Side-chain swaps in a minibinder against a Desulfovibrio helix-turn-helix protein

A phenylalanine on one of the target's helices is the landmark of this site, and the starting binder gathers side chains around its ring. The target is an HTH cro/C1-type domain-containing protein from Desulfovibrio, and the sequence used here may be just one domain of it. The binder is a helical minibinder of 89 residues.

Target sequence: MTIEKDPPLSAAVGAIISERRKRMGLTQAQLAEHLDITQDSLSRMEKGIIAPKFSRLQLIADTLGCSVADLFRQQDEPSEQLAKSIAEKISCLPLELQSLVIEQVESTVNTLKKISEK

Starting binder sequence: SELDRLIREAAREARREVAKRYVISNEEFREAVRTITRVLKRRGLRPSEETLFKIILSVAAFVAEAGFEDDEEYFLEVLAEVVIENALQ

Co-folded model of the target and the binder:
Amino acid sequence: MTIEKDPPLSAAVGAIISERRKRMGLTQAQLAEHLDITQDSLSRMEKGIIAPKFSRLQLIADTLGCSVADLFRQQDEPSEQLAKSIAEKISCLPLELQSLVIEQVESTVNTLKKISEK
Amino acid sequence: SELDRLIREAAREARREVAKRYVISNEEFREAVRTITRVLKRRGLRPSEETLFKIILSVAAFVAEAGFEDDEEYFLEVLAEVVIENALQ
């Protein structure tokens, strides 16, 4: 029986951290500072050479604007990833306030559509 | 149960495989398997032995690298949920 070759989970986690960091416009040095680790440690973590400690996962997720579960999930579509991140960020708000966030998102999207469709 | 038997068989194979590349305590490995079992039973999932092997190996390898200390069962359960979800897509 041949086991299908998959990247190690630590490599997948590292890739997710790297992608989310880059989307936020942060350098490795900047993210490492937020996490109170060395840049070399973050570089190794992003390459999958070391795994983040369980105790650090919540801070990593908070800094990257995602849930802890998102650190383990492969990303499908950027828009789907963004939607999940938004939902998680606003989940602590009363539903009334969540609706206001949705209205702001719709307004922003409509504005950006006009700019992109010249 | 049949699920328990398949899990034990898959865990034995995964224990041998993870030990080739990682150092993991018996307690850490056992906790990983218990967490996976709990999630599978709660979700009513019955994966094949091969799929169970992949799930256990992935979780155990990550635990070995990350270190499992203190009151970290919440994070282990999150990891197990996502690994199981990914394996059964």
């Amino acid at each position: 029986m041949t086991i299908e070759k998959d990247p190690p989970l630590s490599a997948a986690v590292g890739a997710i951290i790297s992608e989310r960091r880059k989307r936020m416009g942060l350098t490795q040095a900047q993210l490492a500072e937020h996490l109170d680790i060395t840049q070399d440690s973050l570089s190794r973590m992003e390459k999958g050479i070391i795994a983040p400690k369980f105790s650090r996962l919540q801070l990593i997720a908070d800094t990257l604007g995602c849930s802890v579960a998102d650190l383990f999930r492969q990303q499908d579509e950027p828009s789907e990833q963004l939607a999940k991140s938004i939902a998680e960020k606003i989940s602590c708000l009363p539903l009334e306030l969540q609706s206001l966030v949705i209205e702001q998102v719709e307004s922003t999207v409509n504005t950006l559509k006009k700019i992109s469709e010249k | 149960s049949e699920l328990d038997r398949l899990i034990r068989e898959a865990a034995r194979e995964a224990r041998r495989e993870v030990a080739k590349r990682y150092v993991i305590s018996n307690e850490e490995f056992r906790e990983a398997v218990r967490t996976i079992t709990r999630v599978l039973k709660r979700r009513g999932l019955r994966p094949s032995e091969e799929t169970l092997f992949k799930i256990i190996l992935s979780v155990a390898a990550f635990v070995a690298e990350a270190g499992f200390e203190d009151d970290e069962e919440y994070f282990l359960e999150v990891l197990a949920e996502v690994v199981i979800e990914n394996a059964l897509q």

All structures and outcomes here are computed rather than measured, with each swap's effect inferred from how a model rates the interface.

The landmark ring is the target's Phe54. It belongs to a largely hydrophobic surface that also includes Leu9, Val13, Leu57, Val68, Ala69 and Phe72, with the polar Ser10, Ser55 and Arg73 alongside. The binder meets this surface with its third and fourth helices and the loop between them. Each round makes one swap in the current lead, the best design so far, beginning with the starting binder.

Round 1. E49L replaces the binder's Glu49, a third-helix residue with no lasting contact to the target. Compared with the current lead, predicted binding is about equivalent. Leucine finds no steady partner either, which probably explains why trading a charge for a hydrophobic group matters so little here. The lead keeps Glu49.

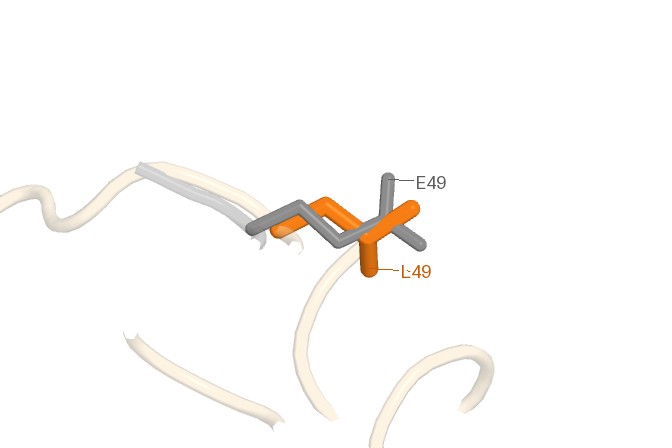
The E49L swap, with the old side chain in gray and the new one in orange; target residues are blue in the close-ups, but none is near enough to be drawn here. Each close-up shows one of several predicted models, with close polar atoms joined by dashes; the text follows the consensus of the predictions, so the two can differ.

Round 2. L79Y changes the binder's Leu79, on the fourth helix, which rests against the target's Leu9, Phe54 and Phe72. As a variant of the current lead, L79Y is predicted to be a far weaker binder. The model cannot place it reliably on the target, so there are no new contacts to read. A plausible cause is crowding, since tyrosine brings a long, rigid ring and a polar hydroxyl into a space already lined with hydrophobic side chains. The swap is dropped.

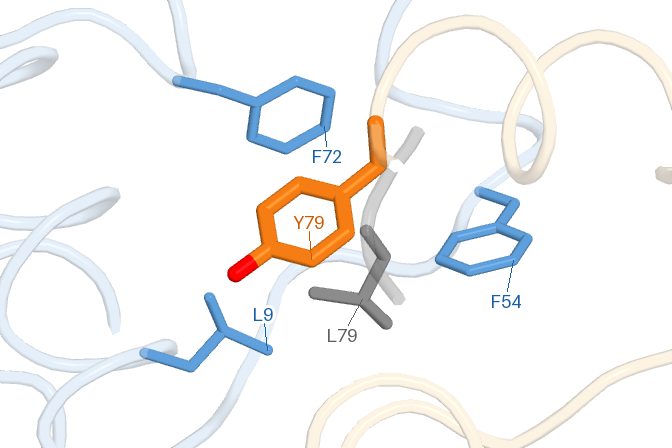
L79Y with the target's Leu9, Phe54 and Phe72.

Round 3. V83N alters the binder's Val83, one turn further along the fourth helix, where it only grazes the target's Leu9. The variant's predicted affinity sinks below that of the current lead, and no dependable binding arrangement emerges. So light a contact hardly explains the loss. Asparagine may be too polar for the edge of a hydrophobic patch, or it may unsettle the binder's own helix. Val83 stays.

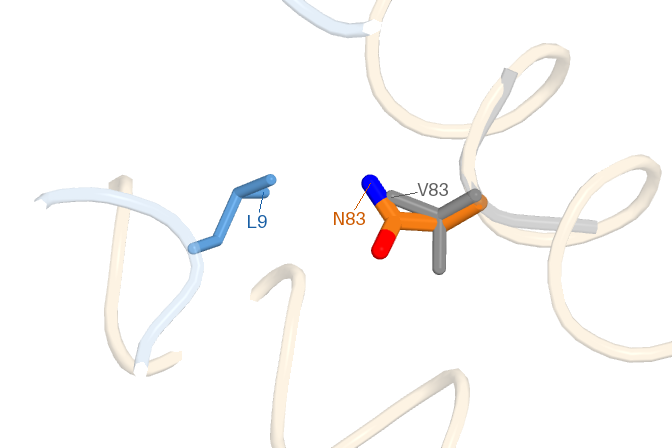
V83N, laid onto the earlier design's pose, beside the target's Leu9.

Round 4. E65V replaces the binder's Glu65, which reaches from the third helix to hydrogen-bond with the target's Ser10. Against the current lead, modelled binding is weaker, and the variant's position on the target is uncertain. Valine's short hydrocarbon side chain cannot accept a hydrogen bond from a serine hydroxyl, so losing that link is a likely cause. Its branching close to the backbone also suits a helix less well. The lead is unchanged.

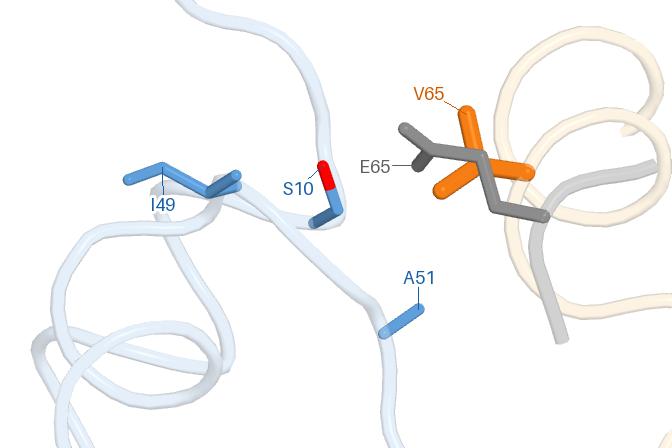
E65V with the target's Ser10, Ile49 and Ala51.

Round 5. E65P puts proline in place of the same binder glutamate, the hydrogen-bond partner of the target's Ser10. This version of the current lead is expected to be a far weaker binder, and the model settles on no convincing complex. Like valine, proline offers the serine nothing. It also lacks the backbone amide hydrogen that a helix relies on, so distortion of the third helix could account for the larger loss. Glu65 is retained.

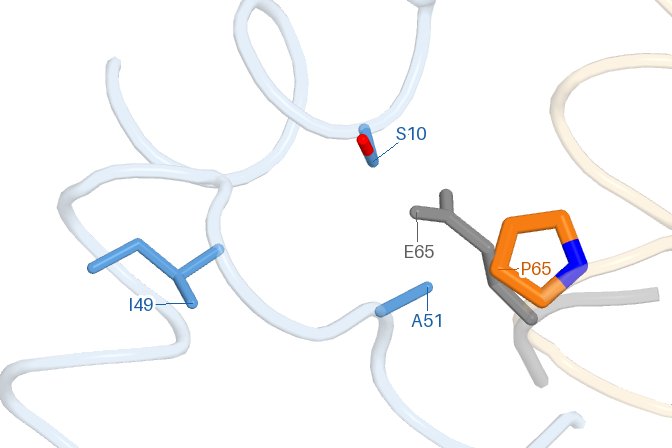
E65P with the target's Ser10, Ile49 and Ala51.

Round 6. F75S changes the binder's Phe75, whose ring extends from the fourth helix to lie against the target's Phe54, Leu57, Gln58 and Val68. Affinity is predicted to fall below the current lead's, with no trustworthy docked structure. Serine is much too small to cover the same surface, and it probably leaves a gap with a polar group where hydrophobic packing used to be. The swap is not carried forward.

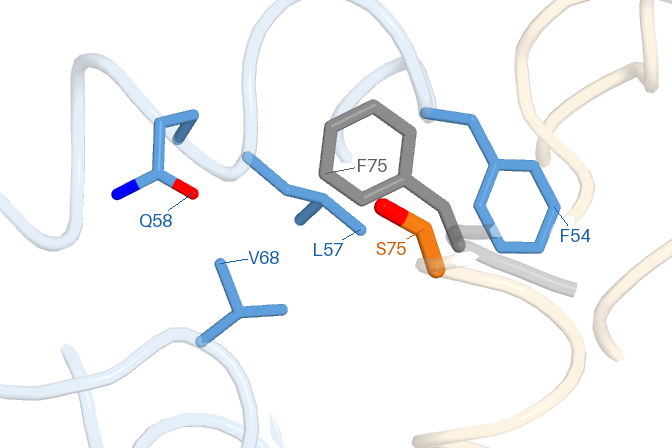
F75S with the target's Phe54, Leu57, Gln58 and Val68.

Round 7. A66F enlarges the binder's Ala66, whose methyl group, late in the third helix, touches the target's Phe54. Set beside the current lead, the variant is weaker in computed binding, and its placement is unresolved. Two aromatic rings can pack well together, but only if there is room. An alanine already in contact suggests a close approach between the chains, which a phenylalanine would likely force apart. Ala66 stays.

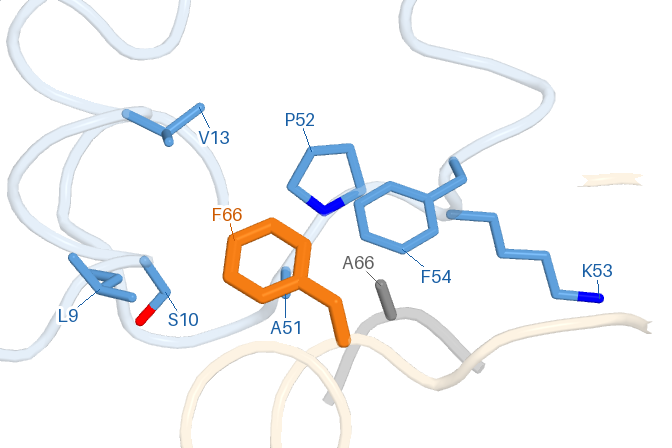
A66F with the target's Phe54 and nearby residues, including Leu9, Ser10, Pro52 and Lys53.

Round 8. G67A adds a methyl group to the binder's Gly67, which sits in the loop after the third helix and just brushes the target's Phe54. As a variant of the current lead, G67A is modelled as a weaker binder, without a well-defined complex. The faint contact says little about why. Glycine can adopt backbone angles that are costly for other residues, and the loop may need them to hold the binder's Phe68 and fourth helix against the target. The lead keeps its glycine.

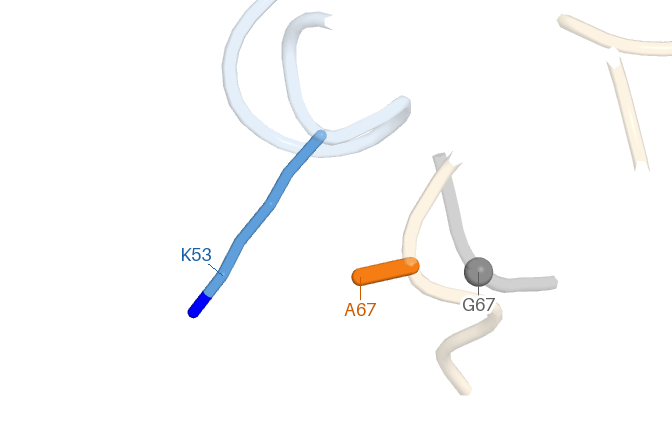
G67A near the target's Lys53.

Round 9. E72D shortens the binder's Glu72, early in the fourth helix, which leans on the target's Phe54 and hydrogen-bonds to the backbone of Ser55. The variant's predicted affinity rises above the current lead's. Aspartate still touches Phe54, but the bond to Ser55 is gone, so the contacts alone do not explain the gain. Possibly the shorter, less flexible side chain fits beside the ring more easily while keeping the negative charge. E72D is carried forward into the new lead.

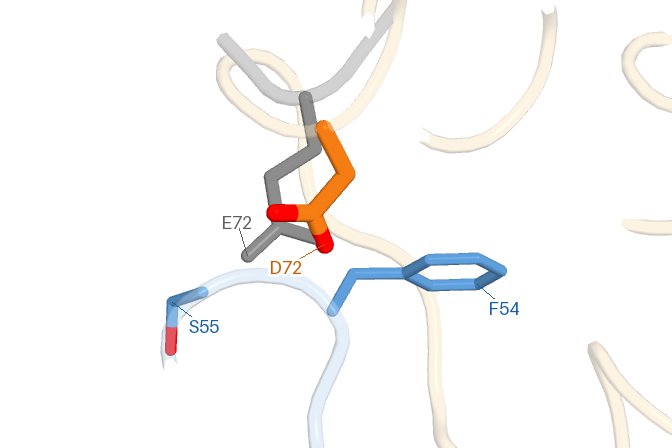
E72D with the target's Phe54 and Ser55.

Round 10. E65Q turns the acid of the binder's Glu65, hydrogen-bonded to the target's Ser10, into an amide. Relative to the current lead, expected binding is about the same. Glutamine has a similar reach and preserves the bond to Ser10. Read alongside the valine and proline results, this suggests that the position needs a helix-friendly hydrogen-bonding side chain and that the charge is optional. With no clear gain, the lead keeps Glu65.

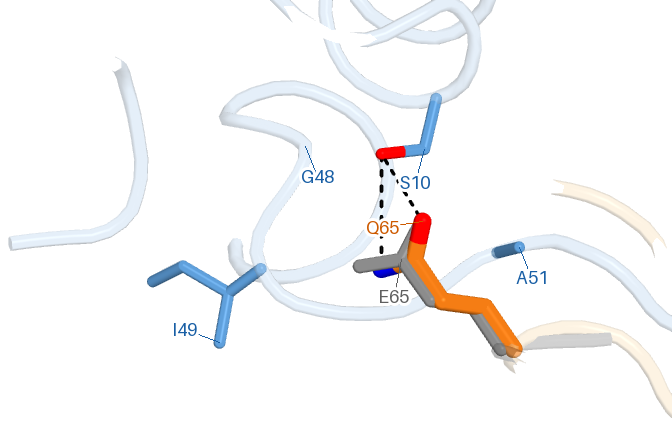
E65Q with the target's Ser10, Gly48, Ile49 and Ala51.

Round 11. F62Y adds a hydroxyl to the binder's Phe62, a third-helix ring nestled among the target's Leu9, Ser10, Val13, Ala51, Pro52, Phe54 and Phe72. This variant of the current lead is predicted to be a stronger binder. Tyrosine keeps that packing except at Val13 and forms a hydrogen bond to the backbone of Pro52. Elsewhere, the binder's Val78 loses touch with the target's Phe72. Pro52 lies in a loop, where backbone carbonyls are often free to accept a bond, and satisfying one probably outweighs the lost packing. The lead now carries E72D and F62Y.

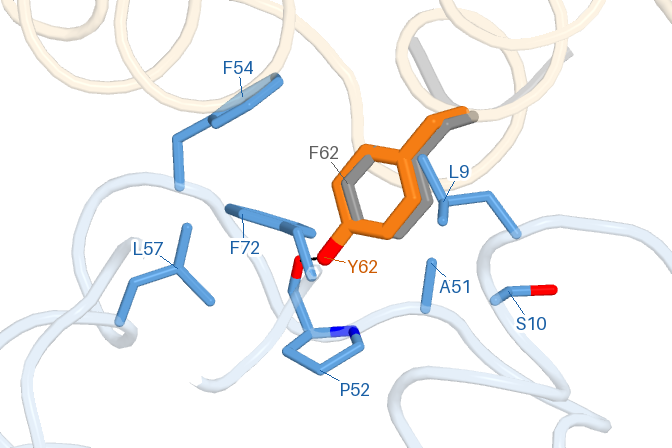
F62Y with the target's Leu9, Ser10, Ala51, Pro52, Phe54, Leu57 and Phe72.

Round 12. L79A trims the binder's Leu79, the fourth-helix residue that meets the target's Leu9, Phe54 and Phe72. Modelled affinity climbs above that of the current lead. Alanine touches only Phe72, while the binder's Val83 now packs properly against the target's Leu9. Removing bulk may let the fourth helix settle closer, a reading that also fits the large predicted loss with tyrosine here. That swap was made before Tyr62 arrived, so the benefit of alanine could partly depend on it. L79A joins E72D and F62Y in the lead.

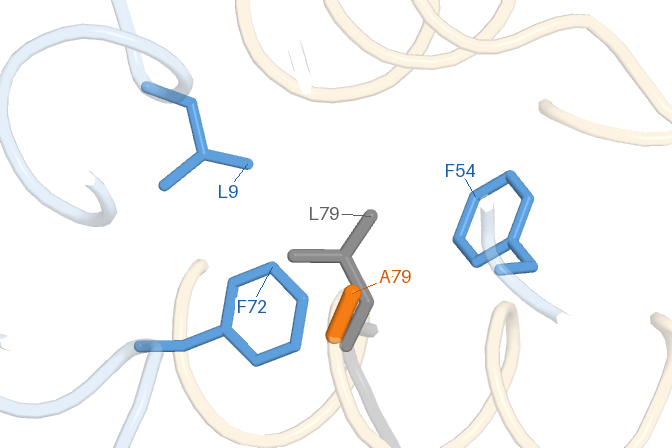
L79A with the target's Leu9, Phe54 and Phe72.

Round 13. E49L is tried again in the updated binder, where Glu49 still has no steady partner on the target. Versus the current lead, computed binding is essentially equivalent. Leucine again makes no lasting contact, so the changes accepted since round 1 do not appear to have drawn this position into the interface. Glu49 remains.

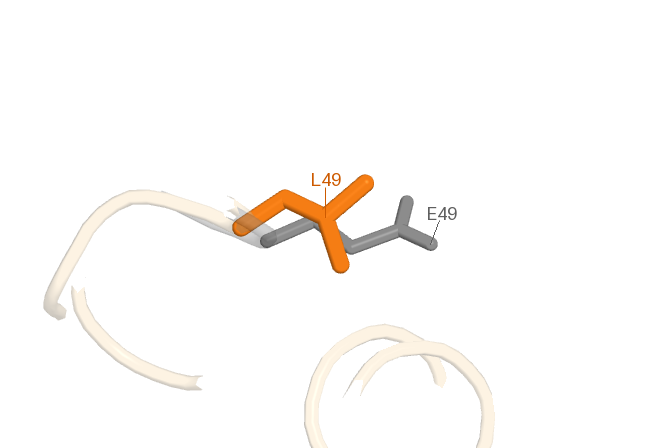
E49L in the updated binder, with no target residue close enough to be drawn.

Round 14. K54R exchanges the binder's Lys54, a third-helix residue lying against Thr2 at the target's N-terminus, for another positive side chain. As a variant of the current lead, K54R is expected to bind about equally well. Arginine holds no steady contact with the target, which suggests that the touch on Thr2 contributes little. Chain ends are often mobile and can make poor anchors. The lead keeps its lysine.

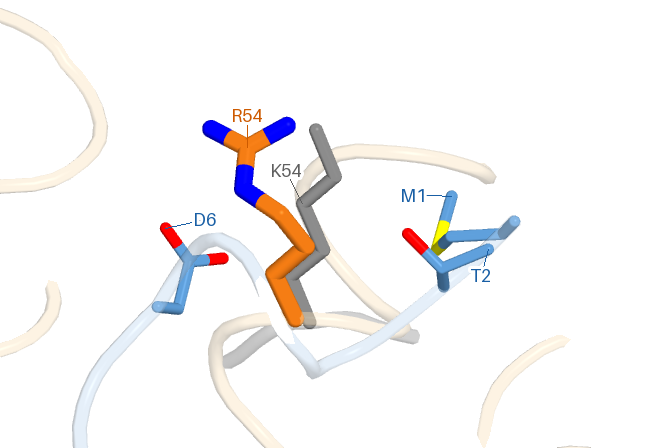
K54R with the target's Met1, Thr2 and Asp6.

Round 15. S58R lengthens the binder's Ser58, which sits on the third helix and only skims the target's Leu9. The variant's predicted affinity stays roughly level with the current lead's. Arginine packs against Leu9 and hydrogen-bonds to the backbone of the target's Pro7, yet these additions bring no clear benefit. The cost of immobilizing a long side chain and stripping away its water may cancel what the contacts provide. Ser58 stays.

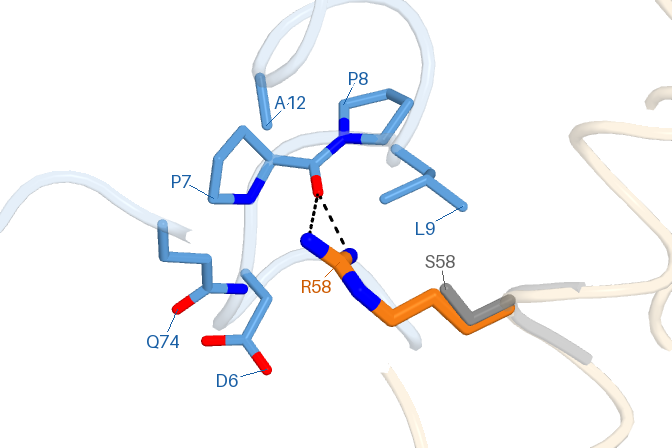
S58R with the target's Pro7 and Leu9, along with Asp6, Pro8, Ala12 and Gln74.

Round 16. Y62R replaces the binder's Tyr62, which hydrogen-bonds to the backbone of the target's Pro52 and packs among Leu9, Ser10, Ala51, Pro52, Phe54 and Phe72. Compared with the current lead, predicted binding is far weaker, and the model finds no credible way to seat the variant. Arginine can donate hydrogen bonds, but it would probably bury a charge among hydrophobic residues while giving up the aromatic ring's fit. The swap is discarded.

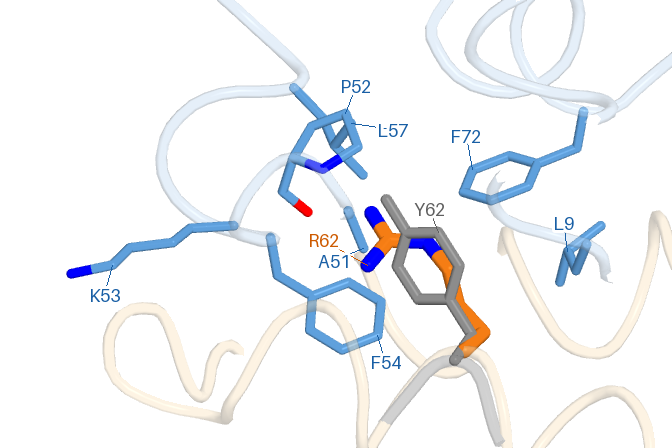
Y62R, laid onto the earlier design's pose, with target residues including Leu9, Pro52, Phe54 and Phe72.

Round 17. D72V puts a hydrophobic side chain in place of the binder's Asp72, which touches the target's Phe54. This version of the current lead is modelled as a far weaker binder. Valine still touches Phe54, but the binder's Leu76 no longer does. Meanwhile the binder's Tyr62 reaches the target's Val13, and the binder's Glu69 gains a salt bridge to Lys53 and a hydrogen bond to Ser55. These contacts do not account for so large a loss. Since glutamate and aspartate are both tolerated, the position may favor an acid, which often stabilizes the start of a helix, and branched valine may shift the local packing. Asp72 is retained.

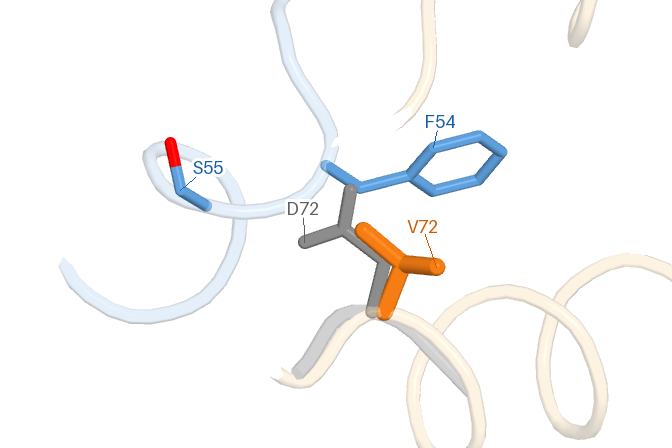
D72V with the target's Phe54 and Ser55.

Round 18. Y62L substitutes leucine for the binder's Tyr62, the ring that sits between the target's Leu9, Phe54 and Phe72 and bonds to the Pro52 backbone. Affinity is predicted to drop far below the current lead's, and no reliable complex results. Leucine is hydrophobic, but it is shorter and has neither a flat ring nor a hydroxyl. Phenylalanine serves here without a hydroxyl, so the missing ring is likely a large part of the problem. Tyr62 stays.

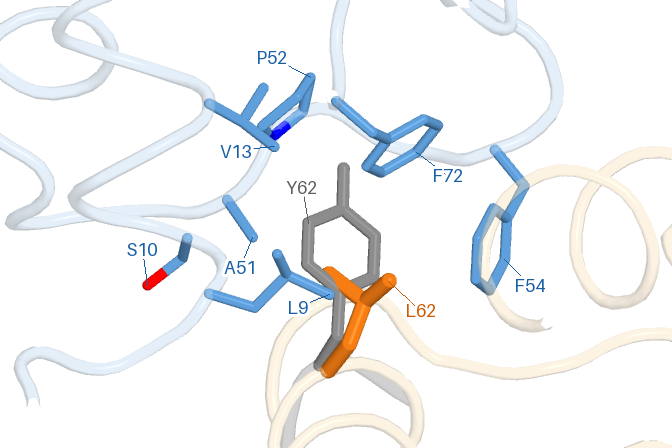
Y62L with the target's Leu9, Ser10, Val13, Ala51, Pro52, Phe54 and Phe72.

The best design overall is the lead from round 12, carrying F62Y, E72D and L79A. It is predicted to bind far more strongly than the starting binder, and its interface is modelled with confidence.

Final binder sequence: SELDRLIREAAREARREVAKRYVISNEEFREAVRTITRVLKRRGLRPSEETLFKIILSVAAYVAEAGFEDDDEYFLEVAAEVVIENALQ

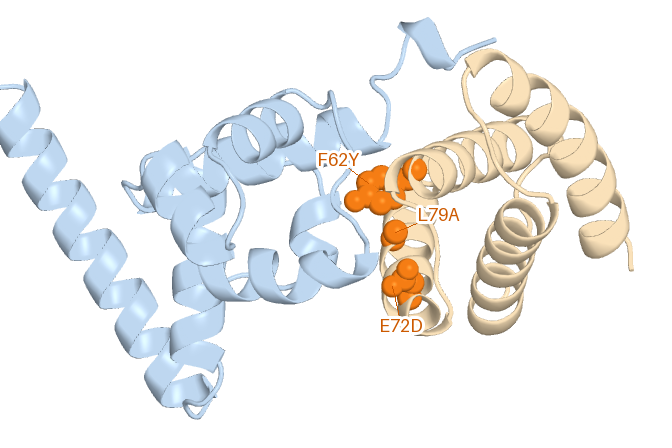
The final complex, with the target in pale blue, the binder in pale orange and the side chains that differ from the start as orange spheres.

For this target, the predictions favor a close hydrophobic fit around its Phe54, Leu9 and Phe72, built on two binder rings. Binder position 62 wants an aromatic side chain, preferably tyrosine, which can also bond to the target's Pro52 backbone. Position 75 does better with phenylalanine than with a small polar residue, covering the target's Phe54, Leu57, Gln58 and Val68. Around these rings, the predictions favor compact residues on the binder: alanine at 66 and 79, glycine at 67 and valine at 83.

Among the binder's polar positions, 65 is best served by glutamate or glutamine reaching the target's Ser10, and 72 by an acid, with aspartate ahead of glutamate. The swaps tried at binder positions 49, 54 and 58 make little predicted difference. Other contacts are modelled but untested, including the binder's Val63, Phe68 and Leu76 on the target's Phe54, its Val78 and Val82 around the target's Ala69, and its Glu85 salt bridge to Arg73.

The predictions argue against large rings at binder positions 66 and 79, arginine or leucine at 62, valine or proline at 65, valine at 72 and asparagine at 83. They also caution against judging a swap by added contacts, because on this surface a smaller side chain can be favored even when it touches less.